Side-chain swaps in a minibinder against CheD

The target is CheD from Methanococcus maripaludis, a probable chemoreceptor glutamine deamidase. The site is built mostly from loops, with a few strand and helix residues, and mixes hydrophobic side chains with polar groups.

Target sequence: MVLKVKMGDIGVAKSPESIETLLGSCVAIILYDRGKKIGGVAHVMLPKSRNSSEKNPGKYANTAIPELINRMAKLGARKDKLTTKLAGGAAMFKCNSNTIDVGKKNIEASREEVKKMGLRIASEDLGGDTGRTITLSLKDGSVLVRTGSELKTI

Starting binder, 72 residues: NRERRQRRVLRRLRRILREFERRRRRGELTDEVRMRLYSRAANLRYNRAAARDDLSPSVEALADRIYDAVAE

In silico complex, binder last:
Amino acid sequence: MVLKVKMGDIGVAKSPESIETLLGSCVAIILYDRGKKIGGVAHVMLPKSRNSSEKNPGKYANTAIPELINRMAKLGARKDKLTTKLAGGAAMFKCNSNTIDVGKKNIEASREEVKKMGLRIASEDLGGDTGRTITLSLKDGSVLVRTGSELKTI
Amino acid sequence: NRERRQRRVLRRLRRILREFERRRRRGELTDEVRMRLYSRAANLRYNRAAARDDLSPSVEALADRIYDAVAE
């Protein structure tokens, strides 16, 4: 069974499920509790929401992480046991010297918000100029990254 | 100047929204299309020249409308 996570969404699941998302400039924030075999993915679109009552918390790095942790906790995960993986943030268009790529902004915000929450980053596959499909396996927390015909595990 | 840059950003965002609406009517909204329209709008919002100038409420509202639309 594979749970697909769309842009701006959050998905959580238990072993033996997998969670998949397609990434361009968005960043996947991937949390995994190895002891419970519970994981979750937030498909973050934007760096930061200023709205304390954000209706779509998965859209922003700062609101997505607390919501992801909360949903995983409802399945039995423990925050102090979580490891984090980050993927995505590609530059989908060539930028001029005076432009800032939203992928880079999402990477910076995601790293910052993960550190603010006291979470450990176990691995990353960020940046570049190519879209990615990632699959989190809840059996072991491995993340398969597909870029075209190439595969790697982080 | 700032006003000219903001009007240019608005024009580009309006084109993106029109493209989104056209593709939606034609049933052509794949994940790849949504991702590319999002990236175009977000890059306009965050480009270095626009980041130096505070964006008008109209620019920010239109960008937010596009983000919400492509995420649905």
């Amino acid at each position: 069974m594979v749970l697909k996570v769309k842009m701006g969404d959050i998905g959580v699941a238990k072993s033996p499920e997998s969670i998949e998302t397609l990434l361009g400039s968005c960043v996947a924030i991937i949390l995994y509790d190895r002891g419970k075999k519970i994981g979750g993915v937030a498909h973050v679109m934007l760096p930061k929401s200023r709205n304390s009552s954000e209706k779509n918390p998965g859209k922003y790095a700062n609101t997505a992480i607390p919501e992801l942790i909360n949903r995983m906790a409802k399945l039995g995960a423990r925050k102090d046991k979580l490891t984090t993986k980050l993927a995505g943030g590609a530059a989908m268009f060539k930028c001029n010297s005076n432009t800032i790529d939203v992928g880079k902004k999402n990477i910076e915000a995601s790293r910052e918000e993960v550190k603010k929450m006291g979470l450990r980053i176990a691995s990353e596959d960020l940046g570049g100029d190519t879209g990615r499909t990632i699959t989190l396996s809840l059996k072991d927390g491995s993340v398969l990254v597909r870029t075209g015909s190439e595969l790697k595990t982080i | 100047n700032r006003e000219r840059r903001q009007r240019r950003v608005l024009r580009r965002l309006r084109r993106i929204l029109r493209e989104f609406e056209r593709r939606r009517r034609r049933g052509e909204l794949t994940d790849e299309v949504r991702m590319r329209l999002y990236s175009r709008a977000a890059n306009l919002r965050y480009n270095r020249a626009a980041a130096r100038d505070d964006l008008s409420p109209s620019v920010e509202a239109l960008a937010d409308r596009i983000y919400d639309a492509v995420a649905e």

The binder meets the site with its second and third helices. All structures and binding outcomes described here are computed, and none is measured. Each step is compared with the baseline, the best design up to that point.

Step 1. The swap p.Asp68Glu, in helix 3, makes the design less likely to bind, by the model, and is dropped. Asp68 forms a salt bridge with target Lys59, whereas Glu68 hardly meets that lysine. The charge is unchanged, so the extra methylene probably misplaces the carboxylate.

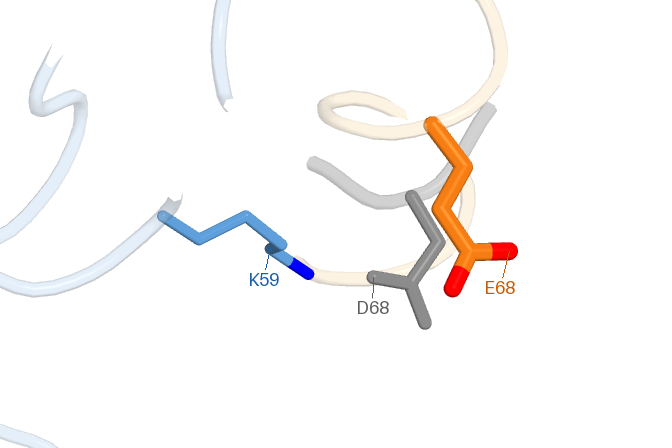
Binder swap p.Asp68Glu beside target Lys59, with the old side chain gray, the new one orange and the target blue. Each close-up shows one of several predicted models, with close polar atoms joined by dashes; the description keeps to bonds found in a majority of the models.

Step 2. With p.Arg40Ala, in helix 2, the predicted chance of binding is about the same, and the baseline stays. Both residues rest against target Phe93, which suggests that arginine's length and charge add little here.

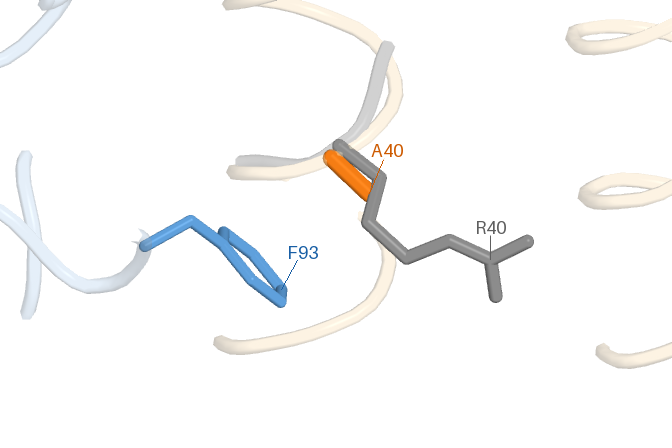
Binder swap p.Arg40Ala beside target Phe93.

Step 3. The helix 2 swap p.Tyr38Val leaves the design far less likely to bind in the model and is discarded. Tyr38 lies against target Met7, Cys26 and Met45, and hydrogen-bonds to target Asn106 and the Met45 backbone. The variant cannot be placed reliably on the target; short, β-branched valine plausibly leaves this space unfilled.

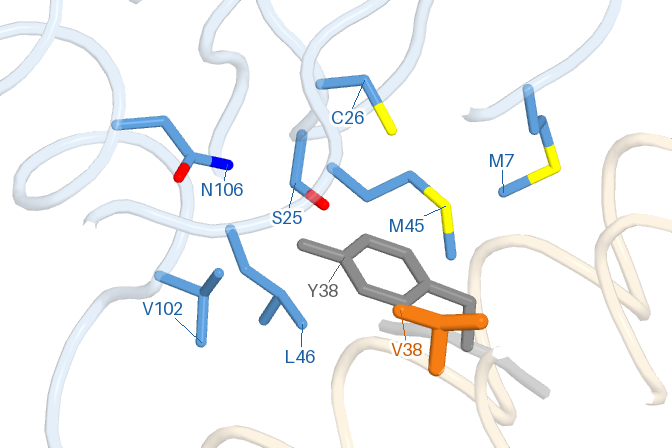
Binder swap p.Tyr38Val among target Met7, Cys26, Met45 and Asn106.

Step 4. After p.Ala42Lys, also in helix 2, binding is predicted to be far less likely, so alanine stays. Its methyl group sits against target Val102, while the lysine variant yields no dependable bound arrangement. A long, charged side chain probably has too little room.

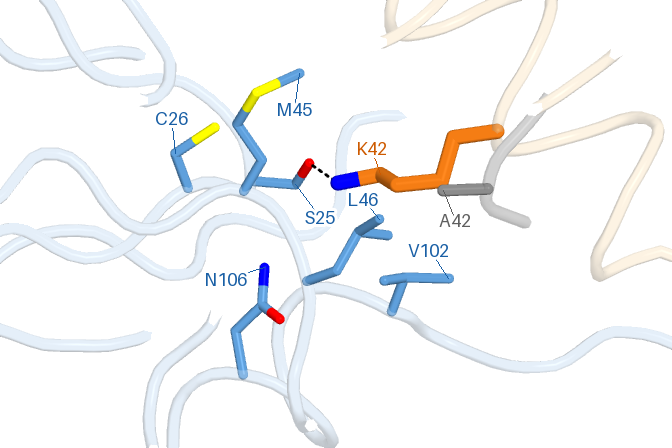
Binder swap p.Ala42Lys near target Leu46, Val102 and Asn106.

Step 5. The model finds p.Tyr46Leu, in helix 2, about as likely to bind as the baseline, which stands. Leucine keeps tyrosine's contact with target Val102 and trades target Pro47 for Ile100. The salt bridge to target Lys59 passes from binder Asp68 to Asp64, so gains may offset losses.

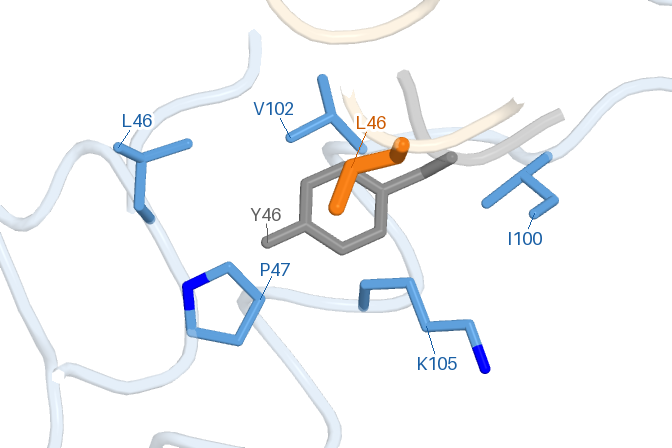
Binder swap p.Tyr46Leu near target Pro47, Ile100 and Val102.

Step 6. One position along, p.Asn47Thr leaves the modelled likelihood of binding about level and is not adopted. Either side chain touches target Thr99. A new salt bridge between binder Asp53 and target Arg50 brings no evident benefit.

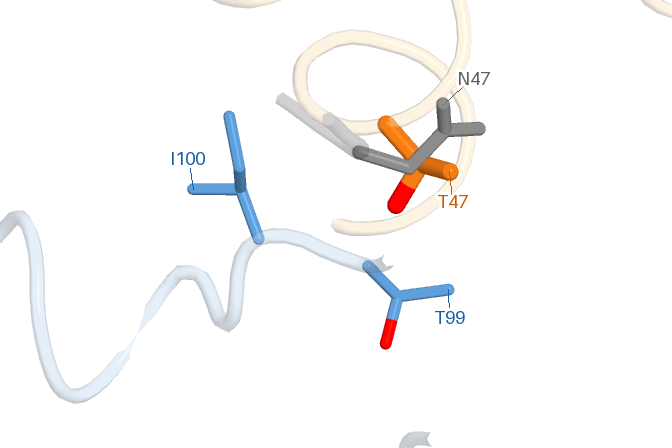
Binder swap p.Asn47Thr beside target Thr99 and Ile100.

Step 7. A design carrying p.Met35Phe, in helix 2, is less likely to bind, by the model, and is set aside. Methionine lies on target Leu23 and Gly24; phenylalanine instead meets target Met7 and Leu22, and binder Tyr38 loses its contact with Met7. The rigid ring may fit less well than a flexible chain.

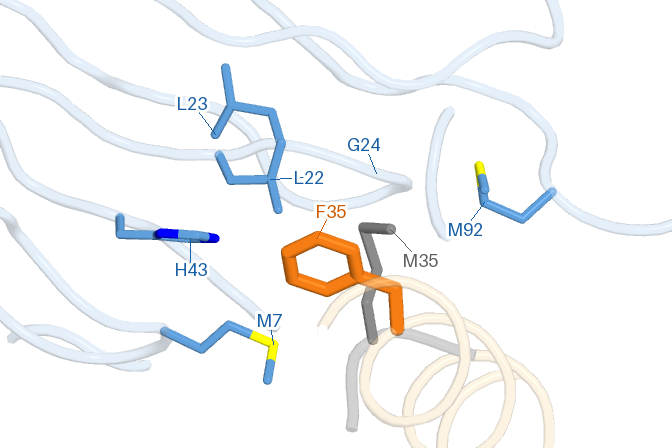
Binder swap p.Met35Phe among target Met7, Leu22, Leu23 and Gly24.

Step 8. The helix 2 pair p.Tyr38Val/p.Asn43Lys makes predicted binding far less likely and is rejected. It removes both the tyrosine ring and the asparagine that hydrogen-bonds to the backbone of target Val102, and no trustworthy complex emerges. Val38 alone does similar damage, so the effect of Lys43 is unknown.

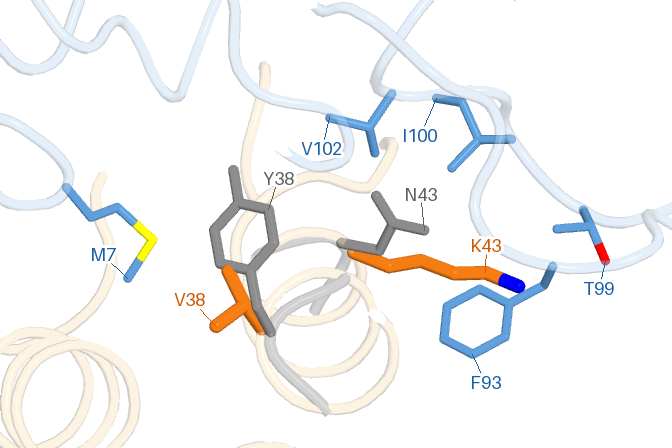
Binder swaps p.Tyr38Val/p.Asn43Lys, with the old binder laid onto the new pose, near target Met7, Phe93 and Val102.

Step 9. With p.Glu32Trp, early in helix 2, the design is slightly more likely to bind, by the model, and becomes the baseline. Glutamate only grazes target Leu22, whereas tryptophan rests on target Met92 and Gly131. The broad indole probably covers nonpolar surface that a carboxylate suits poorly.

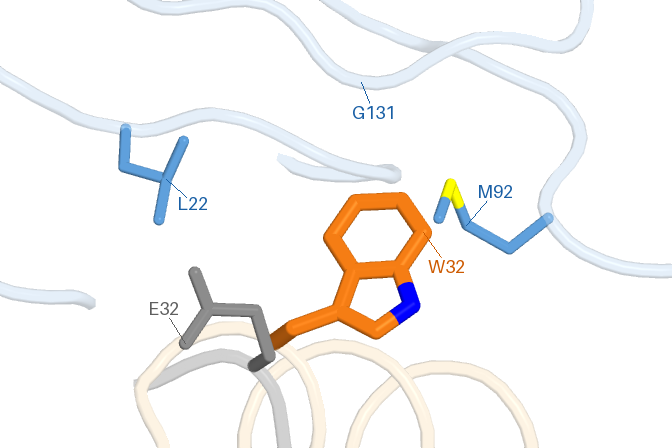
Binder swap p.Glu32Trp near target Leu22, Met92 and Gly131.

Step 10. The double swap p.Asp31Glu/p.Met35Asn, in helix 2, is computed to be about as likely to bind and is not kept. Binder residue 31 leaves target Leu22 for Lys6 and a hydrogen bond to the Met7 backbone. Residue 35 gives up target Leu22 and Leu23, touching Met7 and bonding to the Gly24 backbone. Polar contacts may compensate for lost packing, though the swaps cannot be separated.

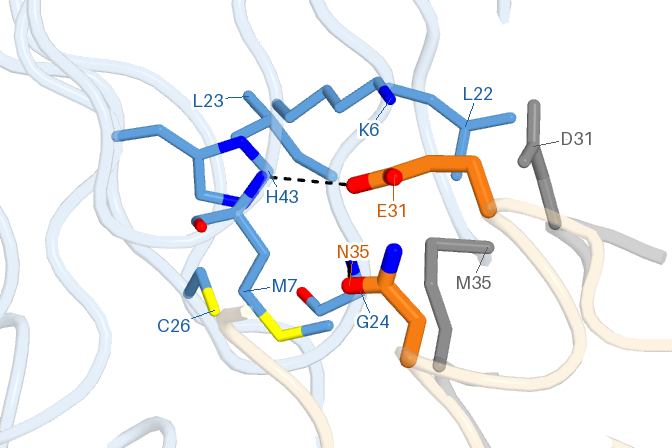
Binder swaps p.Asp31Glu/p.Met35Asn near target Lys6, Met7, Leu22 and Gly24.

Step 11. By the model, p.Tyr38Leu makes binding neither clearly more nor less likely, and the baseline holds. Leucine retains only the packing against target Met45, while elsewhere binder Glu60 gains a salt bridge to target Arg50. Tyrosine's hydrogen bonds thus appear dispensable, and leucine may supply the reach that valine lacks.

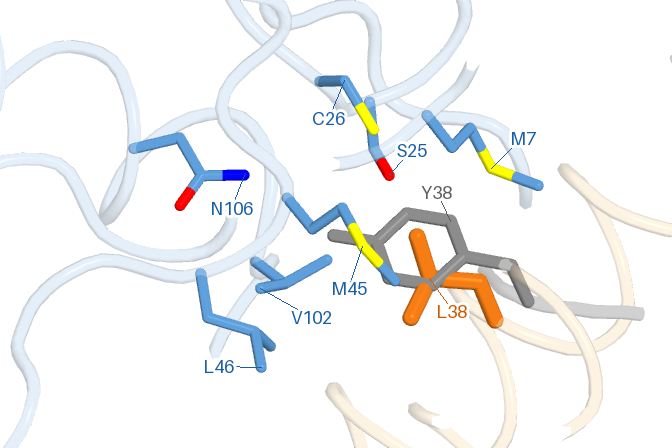
Binder swap p.Tyr38Leu among target Met7, Met45 and Asn106.

Step 12. Repeated with Trp32 present, p.Tyr46Leu is far less likely to bind in the model and is dropped. Leucine keeps tyrosine's contacts with target Leu46, Pro47 and Val102 and adds Ile100, so local packing does not explain the fall. Binder Tyr38, however, loses its packing and hydrogen bond with target Met45, perhaps reflecting a shifted helix. A swap tolerated in one background can be costly in another.

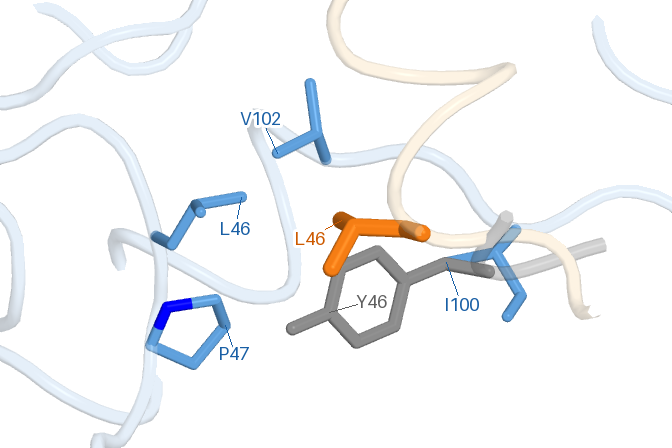
Binder swap p.Tyr46Leu near target Leu46, Pro47, Ile100 and Val102.

Step 13. The helix 2 combination p.Arg34Ile/p.Ser39Thr lowers the predicted likelihood of binding and is not carried forward. Ile34 settles against target Met7, which arginine scarcely reaches. Thr39 preserves serine's hydrogen bond to target Ser25 and its contacts with Met92 and Phe93. Binder Val70 and Ala71 lose target Met7, a possible cost that cannot be assigned to either swap.

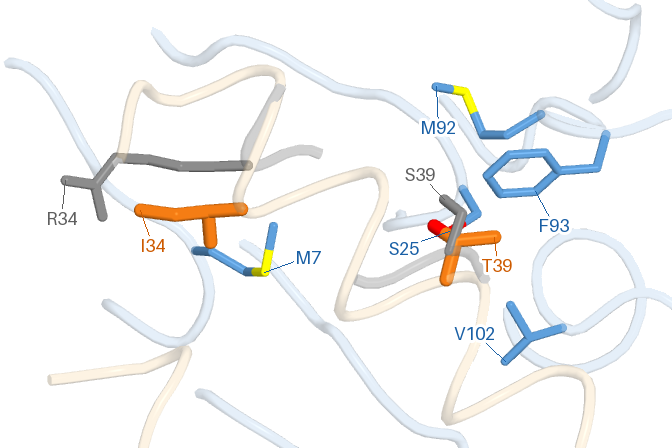
Binder swaps p.Arg34Ile/p.Ser39Thr near target Met7, Ser25, Met92 and Phe93.

Step 14. The swap p.Tyr38His makes the design more likely to bind, by the model, and joins Trp32 in the baseline. Histidine keeps the contacts with target Met7 and Met45, including the backbone hydrogen bond, and exchanges target Cys26 and Asn106 for Leu46. The smaller ring may fit more comfortably while still offering both packing and a polar partner.

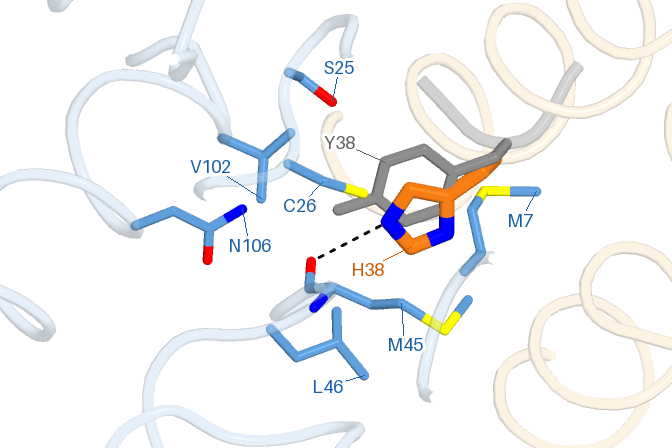
Binder swap p.Tyr38His among target Met7, Cys26, Met45, Leu46 and Asn106.

Step 15. With p.Met35Gln/p.Ser39Thr, the model rates binding more likely, and both swaps enter the baseline. Gln35 retains methionine's packing on target Leu22 and Leu23, adds Met7, and hydrogen-bonds to target His43 and the Leu22 and Gly24 backbones. Thr39 keeps serine's contacts and adds packing against target Ser25. The glutamine's bonds are a plausible source of the gain, but neither swap is tested alone.

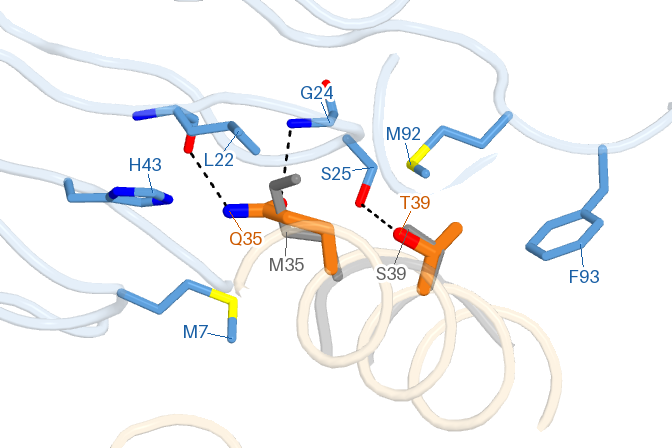
Binder swaps p.Met35Gln/p.Ser39Thr near target Leu22, Gly24, Ser25 and His43.

Step 16. Predicted binding is about equally likely after p.Gln35Asp, and glutamine stays. Aspartate loses the contacts with target Met7, Leu22, Leu23 and His43, but hydrogen-bonds to the target backbone at Gly24 and Ser25. Backbone amides are good partners for a carboxylate, which may make up for its shorter reach.

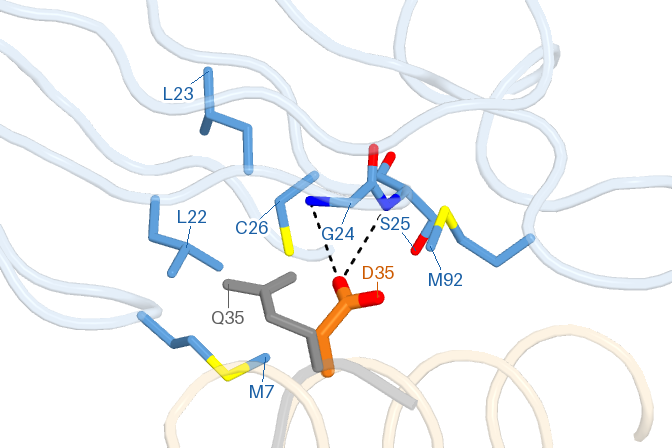
Binder swap p.Gln35Asp near target Leu22, Gly24 and Ser25.

Step 17. The p.Ala42Phe variant is far less likely to bind, by the model, and is discarded. Beyond alanine's contact with target Val102, the ring reaches target Leu46, Pro47 and Asn106, yet binder Gln35 loses target Leu23 and His43. The added bulk probably wedges helix 2 out of position, consistent with the lysine result.

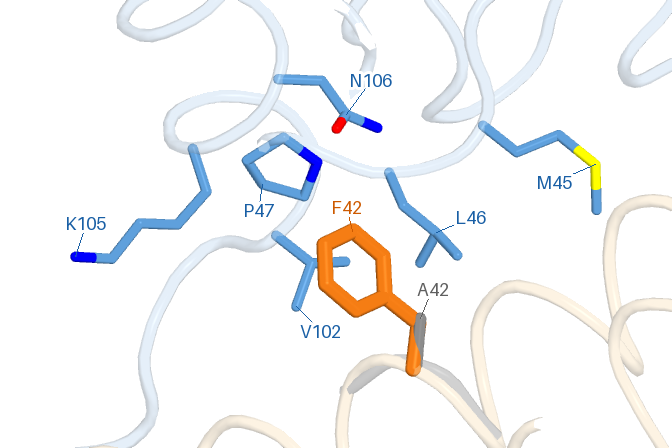
Binder swap p.Ala42Phe among target Leu46, Pro47, Val102 and Asn106.

Step 18. The reversion p.His38Tyr makes modelled binding less likely, so histidine remains. Tyrosine regains target Cys26 and Asn106 but loses Leu46, and the contacts of binder Trp32 with target Met92 and binder Gln35 with target His43 disappear. The larger ring may unsettle its neighbours; histidine is preferred in both backgrounds.

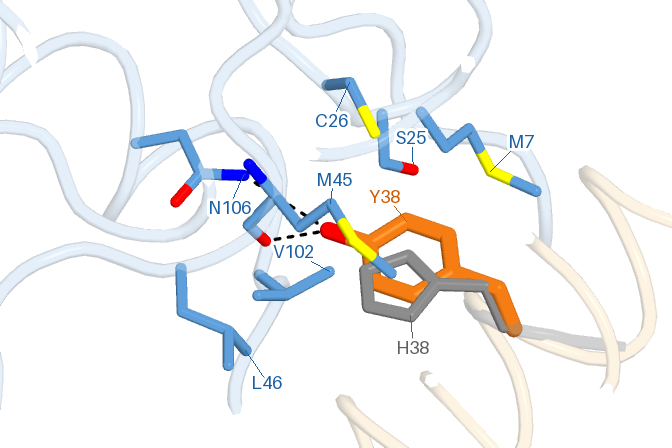
Binder swap p.His38Tyr among target Cys26, Met45, Leu46 and Asn106.

The best design is that of step 15, carrying p.Glu32Trp/p.Met35Gln/p.Tyr38His/p.Ser39Thr. By the model it is far more likely to bind than the start, and its interface is predicted with confidence.

Final sequence: NRERRQRRVLRRLRRILREFERRRRRGELTDWVRQRLHTRAANLRYNRAAARDDLSPSVEALADRIYDAVAE

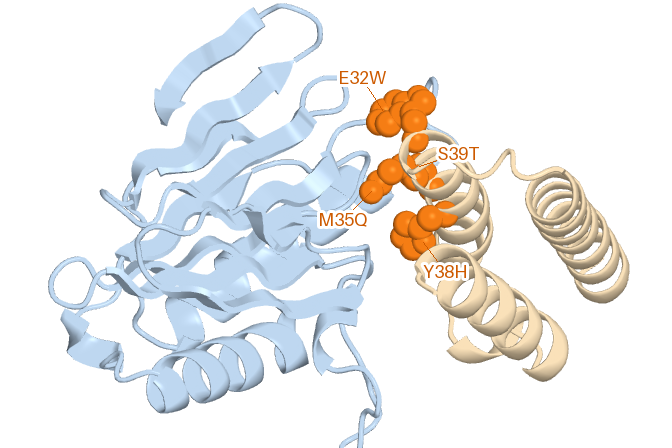
The whole final complex, with the target pale blue, the binder pale orange and side chains that differ from the start as orange spheres.

Against CheD, the predictions favor a binder whose helix 2 carries most of the interface. Position 38 needs a side chain that reaches target Met45: histidine does best, with tyrosine and leucine acceptable. Position 42, against target Val102, is best left as alanine. At 35, glutamine or aspartate bonds to the target backbone around Gly24, alongside a small hydroxyl residue at 39 for target Ser25. Tryptophan at 32 adds a slight benefit over target Met92. Helix 3 supplies further packing and salt bridges to target Arg50 and Lys59, with aspartate preferred to glutamate at binder position 68. Positions 40 and 47 tolerate the swaps tried.

The predictions argue against valine at 38, large residues at 42 and phenylalanine at 35. Tyrosine is safer than leucine at 46, where the outcome depends on the rest of the binder. Extra contacts at one position appear to be a poor trade when they displace those of its neighbours.